Binder variants against a YdhG-like domain-containing protein

Target, a YdhG-like domain-containing protein: MGIIDAHLERAATGNRAALSRVYAVAREATPDLTEGESYGMPALLYRGKGFVAALESKSHLGLYPFSGKVLPAISDRLAGFDWSQGALKFTAQHEIPDDLLHLIFETRRGEIDAQLDRKKR

Starting minibinder: GYTPKQRRLLRLFREAAAEVETPEDFVESLEPFFASMVYNGLTLEESREVFEQMMADMREKFGGLSPETERQAREAWDAFEREMRAAQ

In silico complex, binder last:
Amino acid sequence: MGIIDAHLERAATGNRAALSRVYAVAREATPDLTEGESYGMPALLYRGKGFVAALESKSHLGLYPFSGKVLPAISDRLAGFDWSQGALKFTAQHEIPDDLLHLIFETRRGEIDAQLDRKKR
Amino acid sequence: GYTPKQRRLLRLFREAAAEVETPEDFVESLEPFFASMVYNGLTLEESREVFEQMMADMREKFGGLSPETERQAREAWDAFEREMRAAQ
């Protein structure tokens, strides 16, 4: 059983599907993701970099793209959600729409690719 | 001294700090570290002590931090503290 599945089994029953959906959309949208830790949290990794974590907090769920630039770059699409530069808050009753998830993941993937391709020169 | 949980978070931060090139990079990293403190079960007091040490490390690395960077980091901490206290 992988680290993400183990994390989801610890989640409250009412939150499990909403968290699972974030990871499912990430895997559908992005090839070659691996499971691991980033910042001491269970996460999906892309090319060895933290790609996404989705975790419970006390009163909400959080999506963490491991970037301070992804969410601000798409802020015009974040109406209706509480967010900061490093976290997007949601709930099982107010989930992040699939098209917004794809946008977040495309943006983070592009950021990682640009960073790593620049280092290869 | 620090508790084992605090030492883990500080080790993770110091590893990540090797790639912090600007104070903006540091501020951008705060949200996932606060989330990690919660996930790893630090108390609010343990978390505060770790945050203050992270600030001290960054002041040393950059020879001080601008008033704007100090304000941004404090605002991020204050928001986190409010969430922790409200969720008792």
């Amino acid at each position: 059983m992988g680290i993400i599945d183990a994390h989801l089994e610890r989640a409250a029953t009412g939150n499990r599907a909403a968290l699972s959906r974030v990871y499912a959309v990430a895997r559908e949208a992005t090839p070659d993701l691996t499971e691991g830790e980033s910042y001491g949290m269970p996460a999906l990794l892309y090319r060895g970099k933290g790609f996404v974590a989705a975790l419970e907090s006390k009163s909400h769920l959080g999506l963490y793209p491991f970037s301070g630039k992804v969410l601000p770059a798409i802020s015009d699409r974040l109406a209706g959600f509480d967010w900061s530069q490093g976290a997007l808050k949601f709930t099982a009753q107010h989930e992040i729409p699939d098209d917004l998830l794809h946008l977040i993941f495309e943006t983070r993937r592009g950021e990682i690719d640009a960073q790593l391709d620049r280092k290869k020169r | 001294g620090y508790t084992p949980k605090q030492r883990r978070l500080l080790r993770l931060f110091r590893e990540a700090a090797a790639e912090v090139e600007t104070p903006e990079d540091f501020v951008e990293s705060l949200e996932p570290f606060f989330a990690s403190m919660v996930y790893n079960g630090l108390t609010l007091e343990e978390s505060r002590e770790v945050f203050e040490q992270m600030m001290a490390d960054m002041r040393e690395k950059f020879g001080g931090l601008s008033p704007e960077t100090e304000r941004q980091a404090r605002e991020a901490w204050d928001a986190f503290e409010r969430e922790m206290r409200a969720a008792q």

All structures and outcomes below were predicted computationally, and none was checked by experiment.

Step 1. The first mutation, S36→D, was predicted to hurt binding severely. In binder helix 2, S36 had hydrogen-bonded to the backbone of target Y39 and rested against target M41. With aspartate, no reliable binding mode emerged, perhaps because a carboxylate is costly to bury and cannot donate a hydrogen bond as serine does. The starting design remained the template, the best design so far.

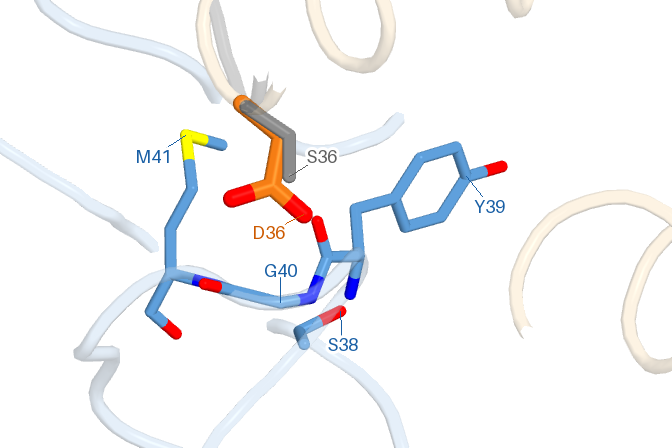
S36→D overlaid on the earlier pose near target Y39 and M41, with the old side chain gray, the new one orange and target residues blue. The close-ups each come from a single predicted structure, whose polar contacts are dashed; the discussion ignores those that don't recur across predictions.

Step 2. Judged against the template, L12→E/Y39→M conferred much weaker predicted binding and was discarded. In helix 1, the peripheral leucine became a negative charge close to target E37. In helix 2, methionine kept the tyrosine's packing against target M41, P42 and L55 and reached target H7, but lost the hydrogen bond to target R10. Charge repulsion, loss of the ring or both may have been responsible.

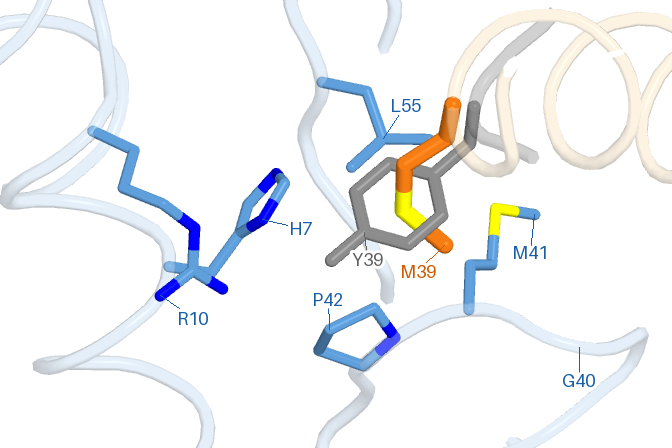
Binder Y39→M with target H7, R10, M41, P42 and L55.

Step 3. With F33→L/A87→R applied, predicted binding was maintained. Leucine in helix 2 only grazed target Y39, where phenylalanine had packed, although binder F13 and A16 now met that tyrosine and may have compensated. Arginine in helix 4 lay against target K58, as alanine had. Neither mutation was kept.

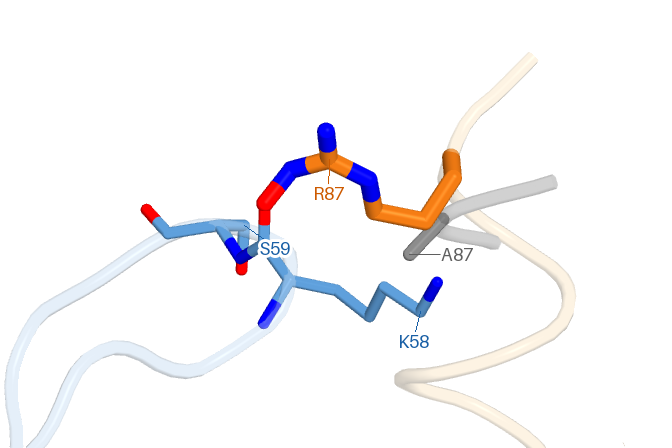
Binder A87→R beside target K58 and S59.

Step 4. As a result of E31→V, predicted affinity was gained. The helix 2 glutamate had hydrogen-bonded to target S84 and touched target G86, whereas valine lay against target loop residues S67, G68 and Q85. The binder shifted, forming a salt bridge from its D25 to target K119 and losing one from its R8 to target E37. A shorter side chain may have suited these loops, though the rearrangement obscured the cause. This variant became the template.

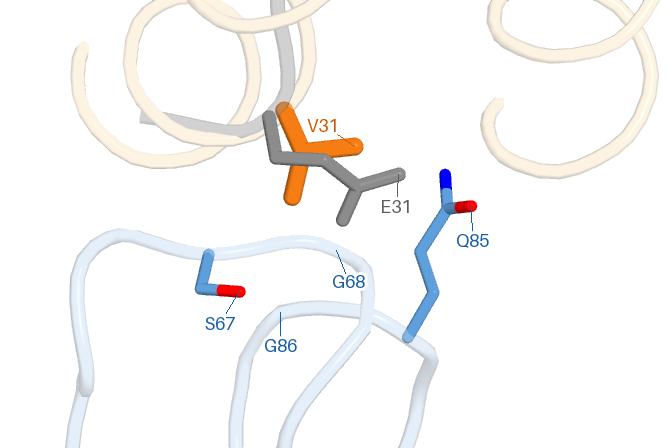
E31→V near target S67, G68 and Q85, with the old binder overlaid on the new pose.

Step 5. The L12→I/V31→D form was predicted to perform better than the template, and replaced it. In another shift of pose, aspartate hydrogen-bonded to target S84 and the backbone of target G86, while isoleucine touched target Y39 as well as G40. Binder N40 regained a hydrogen bond to the target G40 backbone, and binder E83 a salt bridge to target K89. The gain could not be assigned to either mutation alone.

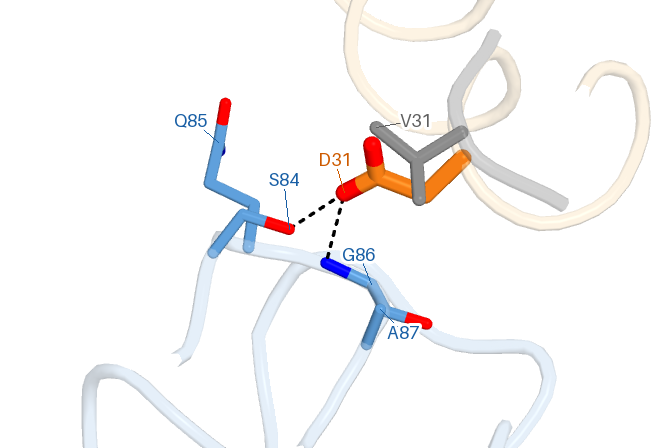
V31→D near target S84, G86 and A87, with the old binder overlaid on the new pose.

Step 6. Introducing D31→E produced a decline in predicted binding. Glutamate still lay against target S84, G86 and A87 but made neither of aspartate's hydrogen bonds. Since the charge was unchanged, the extra methylene probably carried the carboxylate out of register with the loop's donors. D31 was retained.

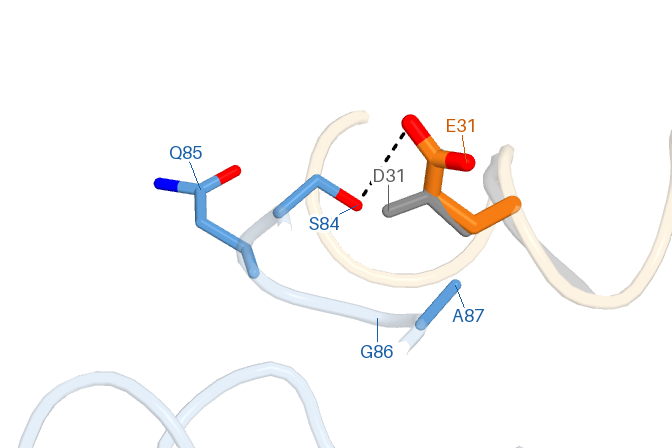
D31→E beside target S84, Q85, G86 and A87.

Step 7. The next pair, S36→W/E83→G, greatly impaired modelled binding and was dropped. It removed the serine that bonded to the target Y39 backbone and the helix 4 glutamate that paired with target K89. The complex was too uncertain for new contacts to be assigned. Crowding by tryptophan was a plausible cause, but the glycine may also have contributed.

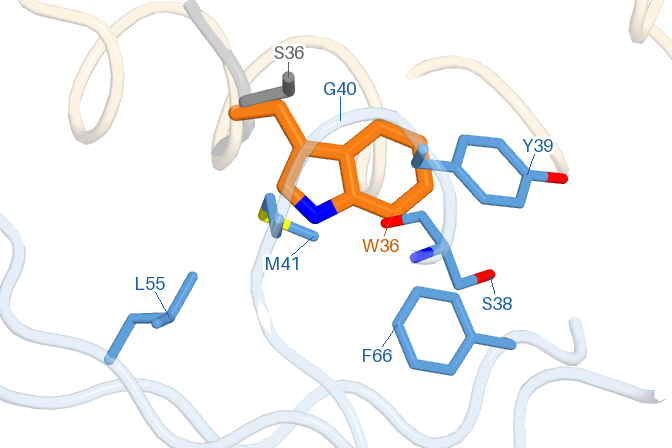
S36→W overlaid on the earlier pose among target Y39, M41, L55 and F66.

Step 8. Compared with the template, S36→I conferred sharply diminished predicted binding, and serine was kept. Again the binder could not be placed reliably. Isoleucine is hydrophobic, like neighbouring target M41, but has no hydroxyl to offer the target Y39 backbone. Together with the aspartate and tryptophan variants, this suggested a tight site suited to a small hydrogen-bonding residue.

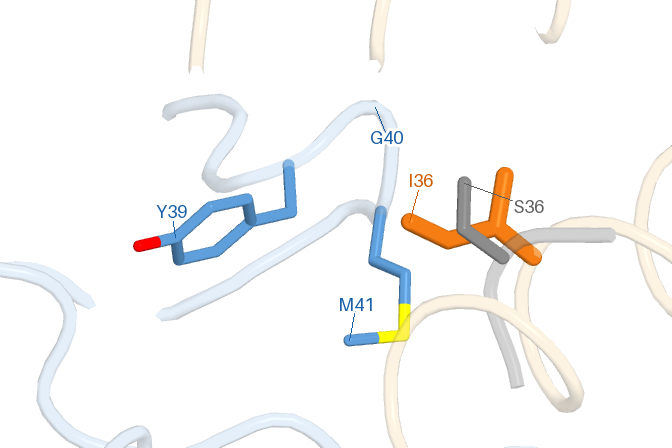
S36→I beside target Y39, G40 and M41.

Step 9. With P32→T/F33→M in place, predicted binding was enhanced, and both mutations were carried forward. The two helix 2 positions kept their partners, target Y39 and F66 for threonine and target Y39 for methionine. Binder F13 and A16 also closed against target Y39, and binder D25 paired with target K69. Replacing a rigid proline and a bulky ring may have let the helices settle around the tyrosine, but the two effects were not separated.

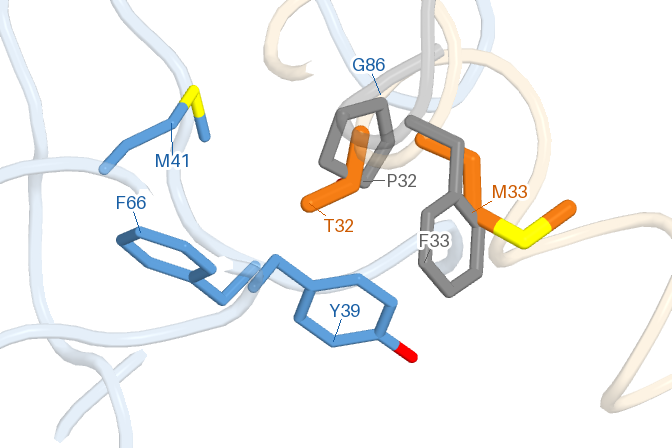
P32→T/F33→M with target Y39, M41 and F66.

Step 10. Following M84→Q, computed affinity was neither gained nor lost. The helix 4 methionine had leaned on target K58, and glutamine kept that contact while adding a hydrogen bond. Such a bond to a flexible loop lysine may be worth little in competition with water. The template was unchanged.

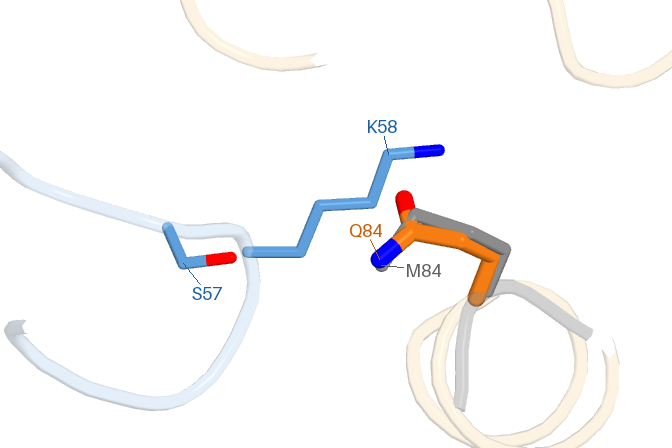
M84→Q beside target S57 and K58.

Step 11. The S29→I form performed on a par with the template in the predictions and was not adopted. Both serine and isoleucine at this helix 2 position touched target Y39. The larger hydrophobic side chain found no additional partner, which may explain the lack of benefit.

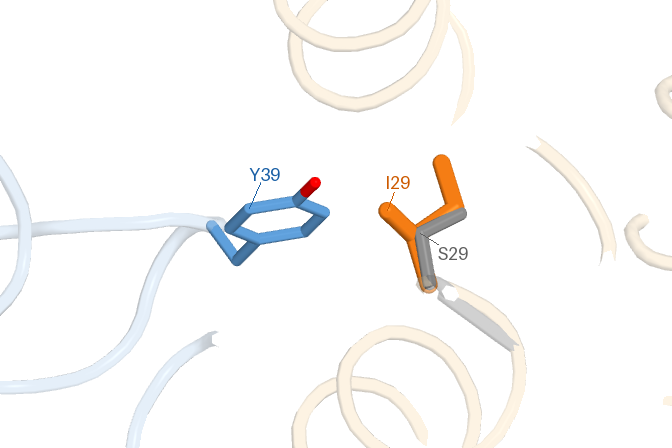
S29→I beside target Y39.

Step 12. Introducing Y39→F into the binder gave no appreciable shift in predicted binding. Phenylalanine preserved the packing against target H7, M41, P42 and L55 without the hydrogen bond to target R10, and binder M84 lost contact with target K58. The ring therefore appeared to matter more than its hydroxyl on this largely hydrophobic patch. The template kept tyrosine.

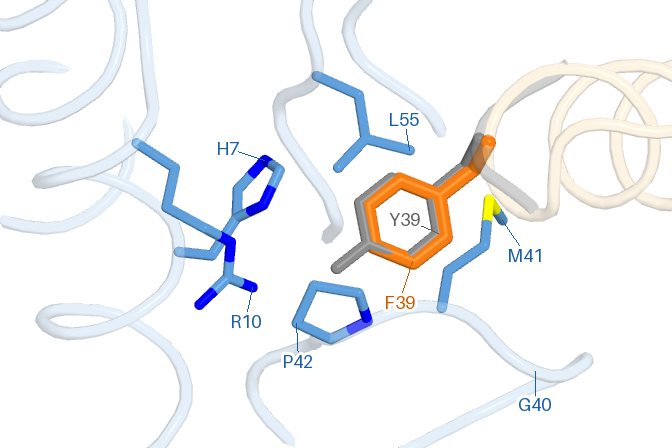
Binder Y39→F with target H7, R10, M41, P42 and L55.

Step 13. The pair E28→V/T32→R left modelled binding essentially unchanged and was not retained. Valine in helix 2 gave up the glutamate's salt bridge to target K69 and touched target G68 and Q85. Arginine kept the contacts with target Y39 and F66 and added target M41. Salt bridges from binder E19 and D25 also disappeared, so these ion pairs either contributed little or were offset by the new packing.

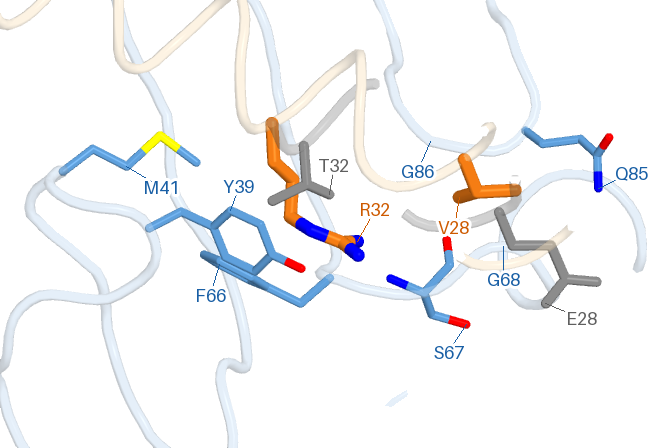
E28→V/T32→R with target Y39, M41, F66, G68 and Q85.

Step 14. Relative to the template, E15→R/E19→Q conferred no clear change in predicted binding. Position 15 in helix 1 had no persistent target contact before or after. Glutamine at 19 lost the salt bridge to target K49, while binder E83 gained a hydrogen bond to target H60. Neither helix 1 glutamate seemed essential, and the template stood.

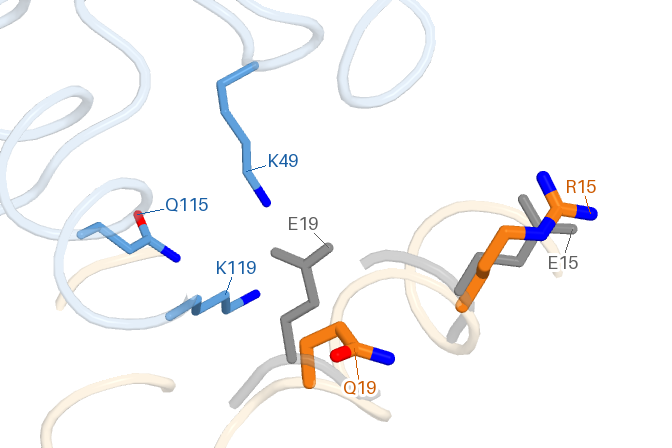
E15→R/E19→Q with target K49, Q115 and K119.

Step 15. With V20→F applied, predicted binding improved, and the variant became the template. Valine, in a binder loop, had made no lasting target contact, and phenylalanine only brushed target Y39. Binder E83 gained a hydrogen bond to target H60, and binder D25 lost its salt bridge to target K69. These contacts did not readily explain the improvement.

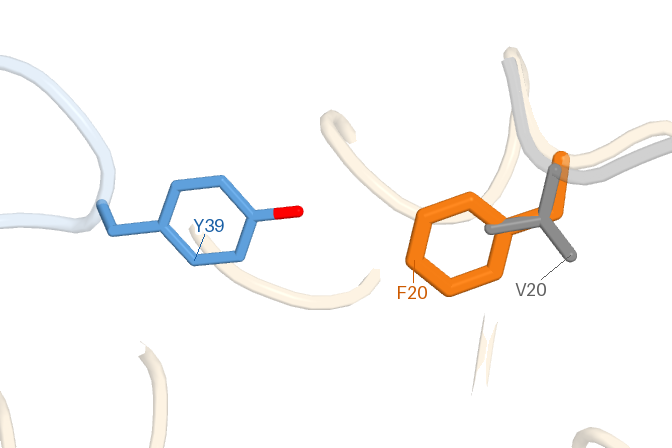
V20→F with target Y39.

Step 16. After T32→D, predicted affinity neither rose nor fell appreciably. Aspartate lay against target Y39 and F66, as threonine had. Since arginine had also been accommodated in step 13, this position appeared fairly indifferent to charge. Threonine was retained.

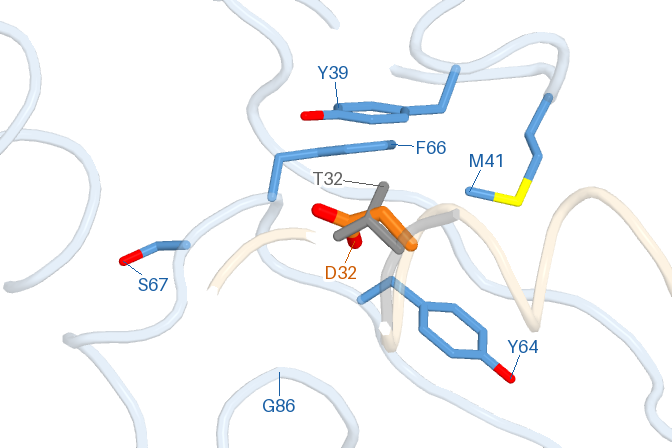
T32→D with target Y39, M41, Y64 and F66.

The best design was the template from step 15, which carried L12→I/V20→F/E31→D/P32→T/F33→M. It was predicted to bind far better than the starting design, with a confidently modelled interface.

Final sequence: GYTPKQRRLLRIFREAAAEFETPEDFVESLDTMFASMVYNGLTLEESREVFEQMMADMREKFGGLSPETERQAREAWDAFEREMRAAQ

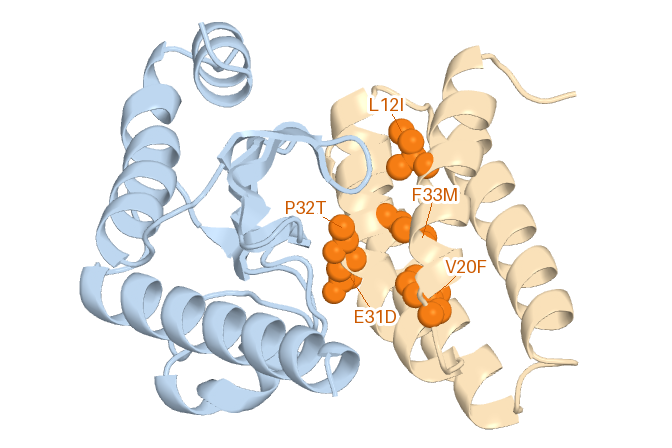
The whole final complex, with the target pale blue, the binder pale orange and side chains that differ from the start as orange spheres.

Overall, the predictions favored an interface carried by binder helix 2. The clearest preferences were for short polar side chains that bonded to target loops: serine at 36, against the target Y39 backbone, and aspartate at 31, against target S84 and G86. Either tyrosine or phenylalanine at binder position 39 covered the target patch of H7, M41, P42 and L55. The favored design also surrounded target Y39 with binder I12, F13, A16, S29, T32 and M33, and preferred phenylalanine to valine at nearby position 20. Binder A35, N40 and E83 supplied further contacts but were never varied alone.

The predictions argued against larger or charged residues at binder position 36 and against glutamate at 31. They also disfavored an acid at 12, near target E37, combined with loss of the binder's ring at 39. Binder positions 15, 19, 28, 29, 32, 84 and 87 tolerated the substitutions tried, and adding or removing peripheral polar contacts made little difference to predicted binding.